Designing a minibinder for an SGNH hydrolase-type esterase domain

The site on this target, an SGNH hydrolase-type esterase domain-containing protein from Actinomycetes, poses a problem of mixed chemistry. Aromatic side chains lie among arginines, acidic residues and exposed loop backbone. A binder has to cover the nonpolar surface while meeting charged and polar groups that would otherwise be content in water. Every structure and binding effect described here is predicted by computation, not measured.

Target sequence: MSESTDPYVLSPTEGGRLLTGAPWTRLAIVGDSVAEGVTEPYAGYGLGAWYDLVVPALRTVRPELVHVNLGRRNLLTAEVRESQLQAALDFEPDLVVAFCGGNDAFRREFDPDAVEEQLTALFEPLSATGATLVTSGFFDIVGNPHFDPRYREVARERLAAISVRMQAVSERLKAVYLDMQSHPTSREASIWSGDGVHLNARGQAVLGTEVVRALADRLGDPVR

Starting binder sequence: MTKEEIRKELEEEEEYLLRMIREFREEYGEDDDGDDDDDDEDLYMVVLKQMLRHVRKLLRELDQ

The predicted pose of the binder on its target:
Amino acid sequence: MSESTDPYVLSPTEGGRLLTGAPWTRLAIVGDSVAEGVTEPYAGYGLGAWYDLVVPALRTVRPELVHVNLGRRNLLTAEVRESQLQAALDFEPDLVVAFCGGNDAFRREFDPDAVEEQLTALFEPLSATGATLVTSGFFDIVGNPHFDPRYREVARERLAAISVRMQAVSERLKAVYLDMQSHPTSREASIWSGDGVHLNARGQAVLGTEVVRALADRLGDPVR
Amino acid sequence: MTKEEIRKELEEEEEYLLRMIREFREEYGEDDDGDDDDDDEDLYMVVLKQMLRHVRKLLRELDQ
Repeated sequence: MSESTDPYVLSPTEGGRLLTGAPWTRLAIVGDSVAEGVTEPYAGYGLGAWYDLVVPALRTVRPELVHVNLGRRNLLTAEVRESQLQAALDFEPDLVVAFCGGNDAFRREFDPDAVEEQLTALFEPLSATGATLVTSGFFDIVGNPHFDPRYREVARERLAAISVRMQAVSERLKAVYLDMQSHPTSREASIWSGDGVHLNARGQAVLGTEVVRALADRLGDPVR
Repeated sequence: MTKEEIRKELEEEEEYLLRMIREFREEYGEDDDGDDDDDDEDLYMVVLKQMLRHVRKLLRELDQ
């Protein structure tokens, strides 16, 4: 299987077509390693990071699109808010993709209610600008063959606890929420980097595809 | 990317992971022995060591 034959990966042409009529011209990306696009090569997939599908697809419709990626690996949700929120607001985006929360699941002080408070504090100001906000739950770590098997279930439980809260905050704010845990590829070994934490180039392409699809769905059902 | 560019990125990642492990140990005062059989080992430390082992594997393969 390769990028051009993968049923879960859009072609660049399909991505642009799906976004016909898209109004977005100012994209801000905030978050952690997922937002940054930390990845690993995977044979047959040359796209790179998820935004390497999304940005060209948006620019097909709006060639004037500008974007900034503030994403930085290894940040907790609170650190994303503290270090990236004001810069994101100063950019005056009409589209924000906020990918964070996974690092919180791995910490000794894990508290999903505290994570929810920080997600709210990050997402509410971004949403209040009128920008379209995209958020995501996590791919299912139990399907990750490179993650230490002794800790897969604990990590899964913690990531699920964050995903439930991420979804609730996102729905309250009428954000575009990506339910990646339920995605057909979520349990496939072929989306995971050998480091056992990050997505490889296939996983990145799948994520970028789902961003494009979810934005396209928002255009057909503009709840905000 | 060239072989030398790949090596440089992997070496930078290795240095980053070693720094994160060192900082974790300094903050929490934990044993740096890192025994993978220790069920009490902190999940974050497990994750950092897992990533470090992968980077080192890639560096060895690059030298083949």

The 64-residue binder has two helices joined by a very acidic loop. In the starting model, helix 2 lies across target F106, F147, Y151 and V197, while helix 1 and the loop reach target R73 and R108. Each design is made from the running best and compared with it. Substitutions always refer to the binder.

Design 1. What is the binding consequence of E9->Y, in helix 1? Prediction: Essentially unaltered binding. Neither glutamate nor tyrosine makes lasting contact with the target here. Elsewhere, binder E30 loses its salt bridge to target R108, and binder Q50 its hydrogen bond to the target G196 backbone, at no evident cost. The starting design remains the running best.

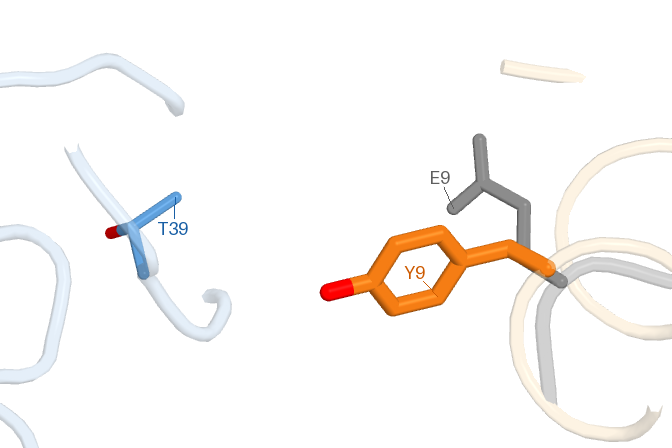
E9->Y near target T39, with the old side chain in gray, the new one in orange and target residues in blue. Throughout, dashed lines are the polar contacts of just the one model drawn; only those that persist from model to model count as bonds in the text.

Design 2. Any binding penalty from E41->D, in the loop? Prediction: None; it is a bonus. Both side chains only graze target Y151, but the neighboring binder residue D40 gains a backbone hydrogen bond with that tyrosine. Aspartate keeps the charge on a shorter side chain, which may let the loop settle more favorably. E41->D is carried forward.

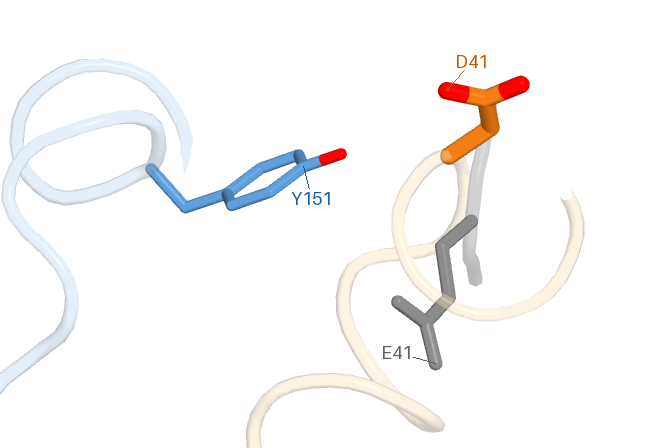
E41->D with target Y151.

Design 3. Does E13->H, in helix 1, reduce binding to the target? Prediction: No, binding holds. In the running best, E13 forms a salt bridge with target R73, whereas histidine just brushes target N74. Binder E9, about one helical turn away, now pairs with R73 and may compensate. The substitution is not kept.

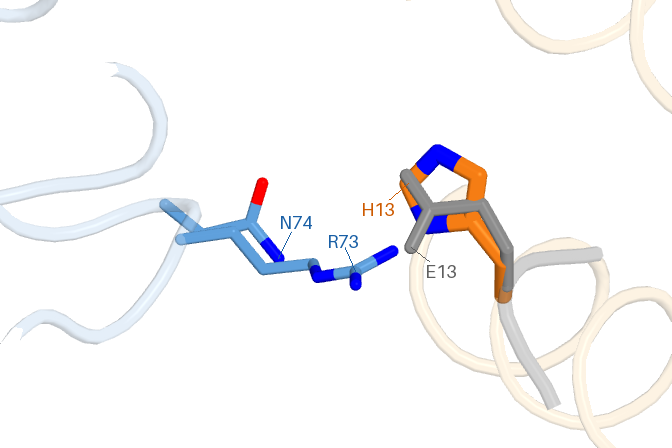
E13->H with target R73 and N74.

Design 4. How does E9->Y affect binding now that D41 is in place? Prediction: Reduced binding. Position 9 again has no persistent contact before or after. The one other change is that binder E27 no longer sits near the similarly charged target E109, which should hardly hurt. The contacts do not explain this loss, and the running best stands.

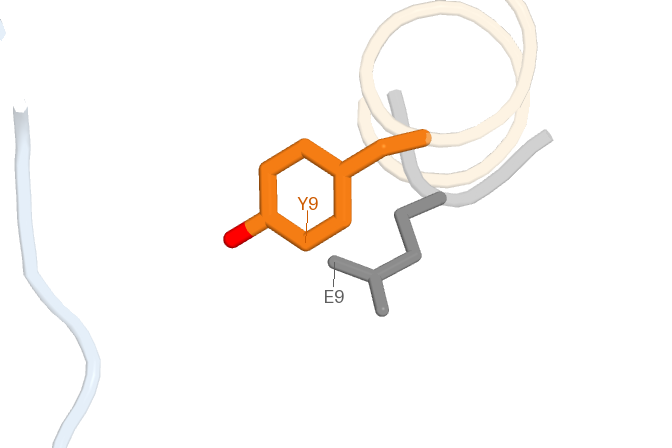
E9->Y, with no target residue close enough to be drawn.

Design 5. Any binding penalty from Y44->H, in helix 2? Prediction: None, and no bonus either. Like tyrosine, histidine rests against target F106 and R107 and keeps a hydrogen bond between its own backbone and that of F106. That bond needs no particular side chain, and the smaller ring apparently covers enough surface. Y44 stays.

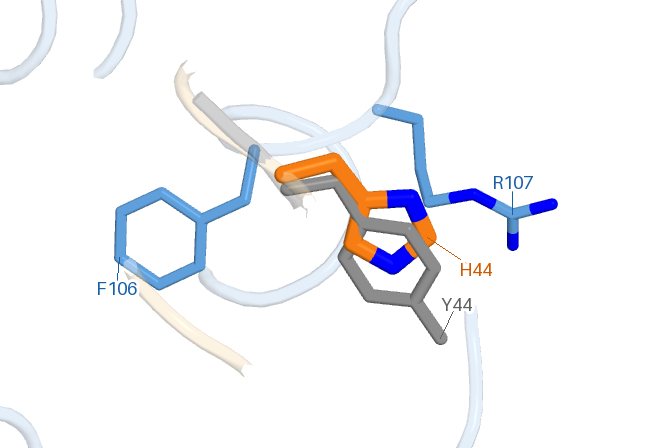
Y44->H with target F106 and R107.

Design 6. Does E13->Q weaken binding? Prediction: No, binding is about the same. The neutral amide gives up the salt bridge with target R73 and hydrogen-bonds to target N74. Binder E9 again takes over R73, though it also comes near the negative charge of target E36. As with histidine, position 13 seems able to lose its charge when another acid is at hand. E13 is retained.

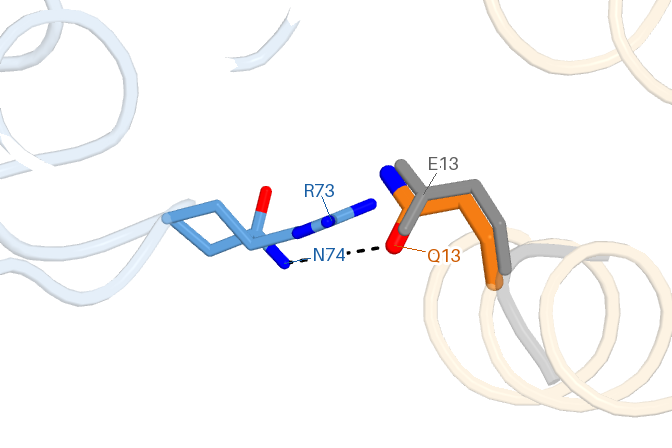
E13->Q with target R73 and N74.

Design 7. What does E27->Q, late in helix 1, do to binding? Prediction: Little or nothing. Binder E27 lies near target E109, acid facing acid, and glutamine replaces that pairing with a hydrogen bond. This looks like better chemistry, but water may already screen the repulsion, leaving little to gain. The running best is unchanged.

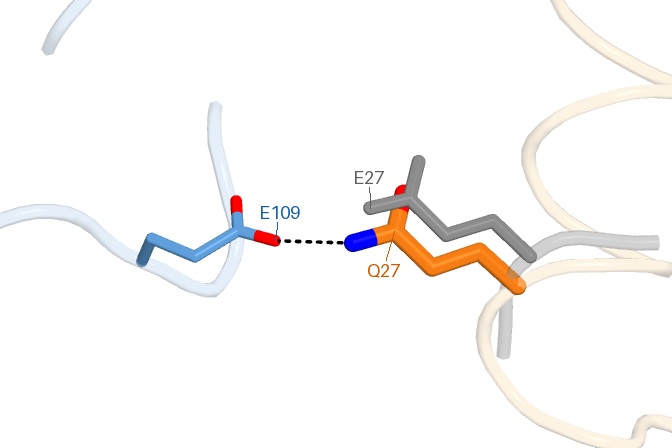
E27->Q with target E109.

Design 8. Any binding penalty from L43->F, at the start of helix 2? Prediction: Yes, a penalty. Leucine nestles among target F106, F147, Y151 and R158. Phenylalanine touches all of these and also reaches target V154 and A155. Wider contact need not mean a better fit, and the rigid ring is probably too bulky for this largely nonpolar pocket. L43 stays.

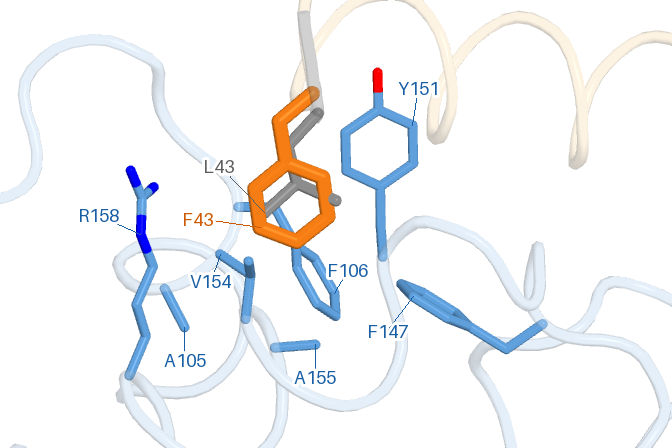
L43->F among target F106, F147, Y151, V154, A155 and R158.

Design 9. Does Y28->H/D40->L/Q50->M, spanning both helices and the loop, reduce binding? Prediction: No, binding holds. H28 stays against target R108 but loses the tyrosine's hydrogen bond to target E109. L40 leans on target Y151, giving up the aspartate's backbone hydrogen bond there and its contact with target R150. M50 trades glutamine's hydrogen bonds to the backbone of target D148, D195 and G196 for packing against F147, D148 and G196. Gains and losses may cancel, but they cannot be separated. None of the three is kept from this design.

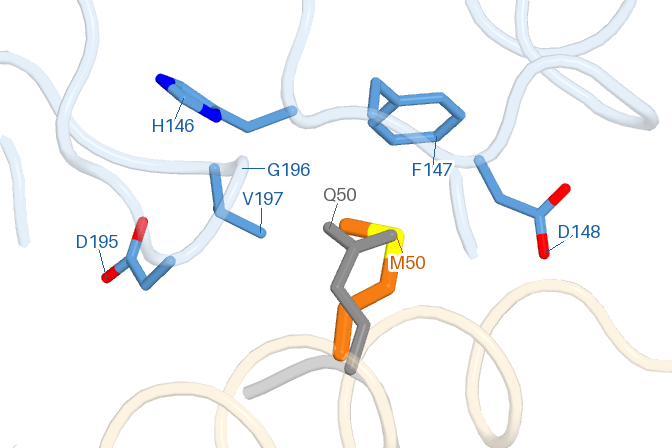
Q50->M with target H146, F147, D148, D195, G196 and V197.

Design 10. What is the binding consequence of Y16->E, in helix 1? Prediction: Enhanced binding. Tyrosine lies against target N74, which glutamate scarcely reaches. Binder M20 now contacts N74, binder M51 adds contact with target D195, and binder Q50 gains a hydrogen bond to the target H146 backbone, while binder L43 loses touch with target R158. Since the glutamate itself contacts so little, removing the large ring may let the helices seat better. Y16->E joins the running best.

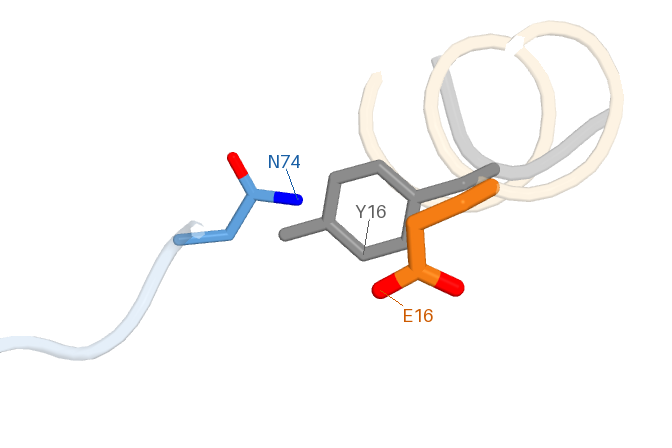
Y16->E with target N74.

Design 11. Any binding penalty from D39->I/Q50->M/M51->R, in the loop and helix 2? Prediction: None; binding improves. Isoleucine forfeits the aspartate's salt bridge to target R150 and finds no stable partner. M50 again exchanges hydrogen bonds to the target backbone for packing against F147, D148 and G196. R51 preserves methionine's contacts with target D195 and V197 and adds a hydrogen bond to target N74, and binder H54 gains packing against target E40. Arginine's long stem and polar tip plausibly suit this mixed surface, but no single substitution can take the credit. All three are carried forward.

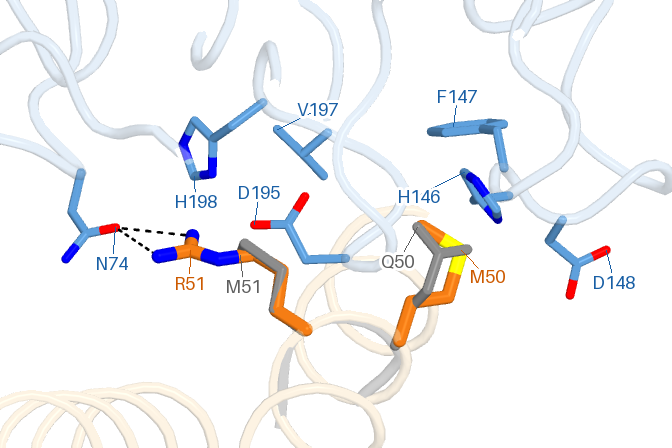
Q50->M/M51->R with target N74, H146, F147, D148, D195, V197 and H198.

Design 12. Does Y28->F, at the end of helix 1, reduce binding? Prediction: No, binding holds. The ring still lies against target R108, but without its hydroxyl it cannot hydrogen-bond to target E109. That bond therefore seems to contribute little. Y28 stays.

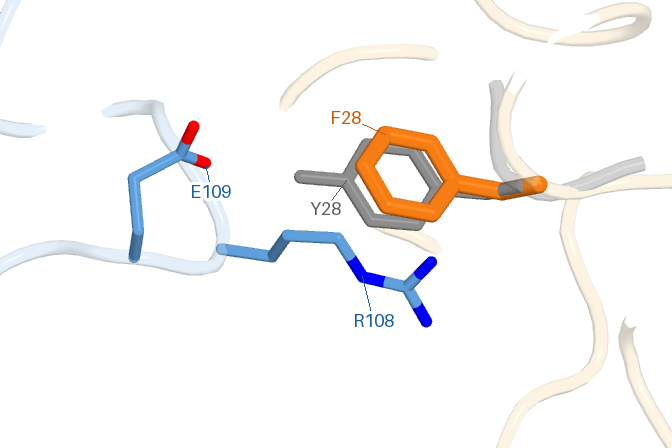
Y28->F with target R108 and E109.

Design 13. How does H54->Y, in helix 2, affect binding? Prediction: Binding is essentially unaltered. Both residues hydrogen-bond to target E40 and lie against E40, G194 and D195. Each offers a flat ring and a hydrogen-bond donor, which may be why they do the same job. H54 is retained.

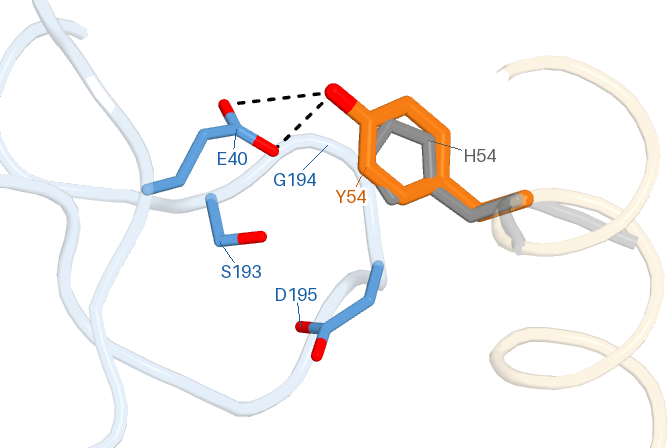
H54->Y with target E40, S193, G194 and D195.

Design 14. Any binding penalty from Y28->N? Prediction: None, and no bonus either. Asparagine replaces both the ring contact with target R108 and the hydrogen bond to target E109 with a hydrogen bond to R108. Taken with the histidine and phenylalanine variants, this suggests a permissive position that does not need a ring. The running best stands.

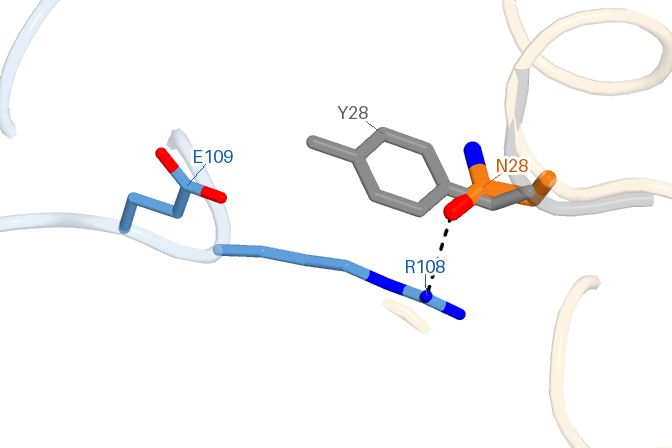
Y28->N with target R108 and E109.

Design 15. Does L43->M reduce binding to the target? Prediction: No, it stays about level. Leucine here contacts target F106, F147 and Y151. Methionine keeps F106 and Y151, loses F147 and reaches target A155 and R158. Its flexible chain can presumably adapt to the pocket in a way that phenylalanine cannot. L43 is retained.

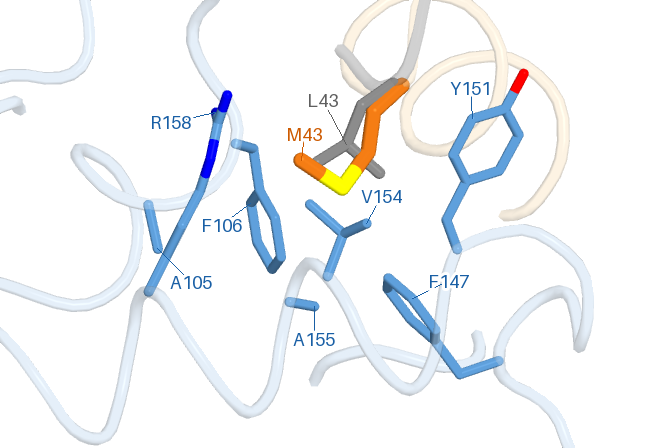
L43->M among target F106, F147, Y151, V154, A155 and R158.

Design 16. What is the binding consequence of L43->M/V47->T/R51->A, all in helix 2? Prediction: Reduced binding. M43 keeps leucine's partners and adds target A155 and R158. Valine at 47 touches target F106 and F147, but the more polar threonine holds only F147. A51 loses arginine's hydrogen bond to target N74 and its contact with V197, and hardly reaches D195. Because L43->M alone is tolerated, the loss probably comes from position 47, position 51 or both. The set is discarded.

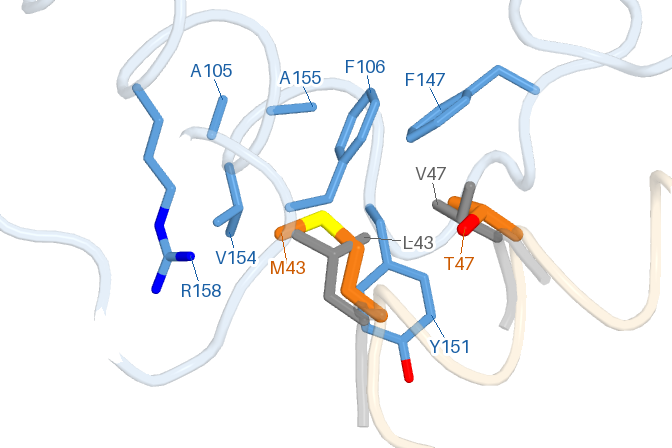
L43->M/V47->T with target F106, F147, Y151, V154, A155 and R158.

Design 17. Any binding penalty from E9->Y in the current running best? Prediction: None, and no bonus either. Glutamate has no consistent partner, whereas tyrosine this time lies along target R73 and hydrogen-bonds to it. Even with these contacts it brings no predicted gain, just as it brings none in the earlier backgrounds. E9 stays.

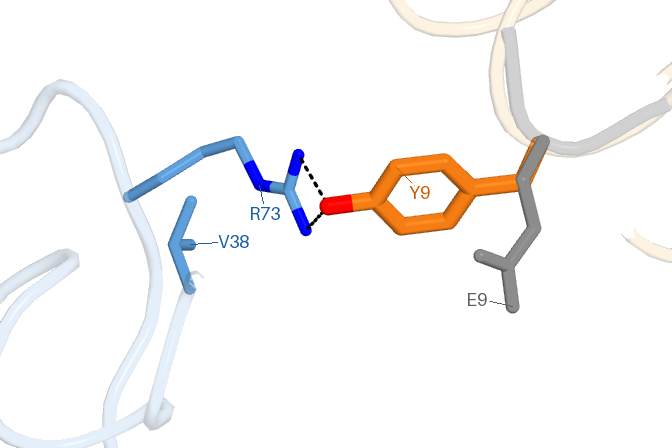
E9->Y with target V38 and R73.

Design 18. Does L43->F/Y44->I/V47->F, all in helix 2, reduce binding? Prediction: Yes, by a large margin. F43 again extends to target V154, A155 and R158. I44 still touches target F106 but loses the backbone hydrogen bond to it and the contact with R107. F47 keeps F106 but trades target F147 for V197. Farther away, binder Y28 loses its hydrogen bond to target E109, and binder H54 its packing against target E40. The new rings may crowd the helix out of position, though only L43->F is shown to be harmful alone. The set is discarded.

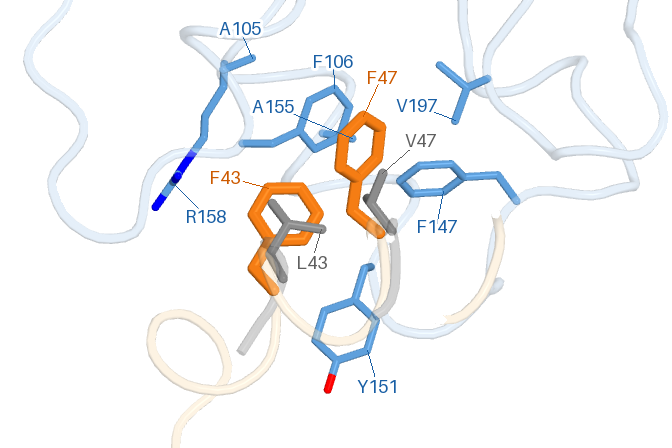
L43->F/V47->F with target F106, F147, Y151, A155, R158 and V197.

The overall best is design 11, which differs from the start by Y16->E/D39->I/E41->D/Q50->M/M51->R. It is predicted to bind far better than the starting design, and its interface is modelled with confidence.

Final binder sequence: MTKEEIRKELEEEEEELLRMIREFREEYGEDDDGDDDDIDDDLYMVVLKMRLRHVRKLLRELDQ

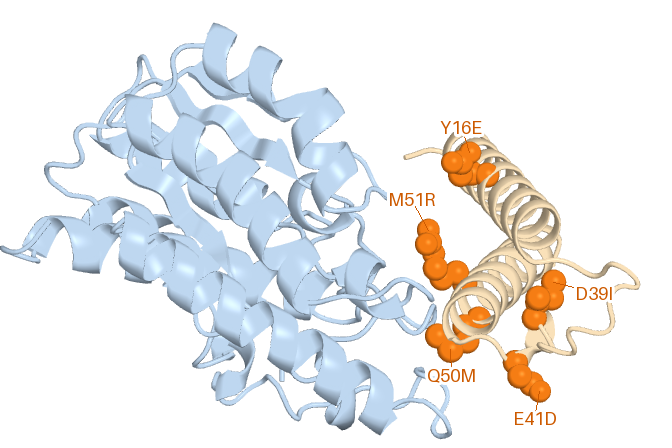
The whole final complex, with the target in pale blue, the binder in pale orange and side chains that differ from the start as orange spheres.

What does this target want from a binder? The predictions favor an interface carried by helix 2, with modestly sized nonpolar side chains against target F106, F147 and Y151: leucine or methionine at binder position 43, and valine at 46 (untested) and 47. At 44, tyrosine or histidine covers target F106 and R107 and preserves the backbone hydrogen bond. Methionine at 50 and arginine at 51 are favored as part of a set with I39, the first lying on target F147 and the second spanning target N74, D195 and V197. Position 54 suits a ring that can donate a hydrogen bond to target E40.

Around this core, the predictions favor glutamate over tyrosine at binder position 16 and aspartate over glutamate at 41. Binder E13 pairs with target R73, and binder D37 and D42 with target R108, but the substitutions tried at 13, 27 and 28 make little difference, and tyrosine at 9 never helps. The predictions argue against phenylalanine at 43, especially alongside isoleucine at 44 and phenylalanine at 47, and against combining a polar residue at 47 with a truncated one at 51.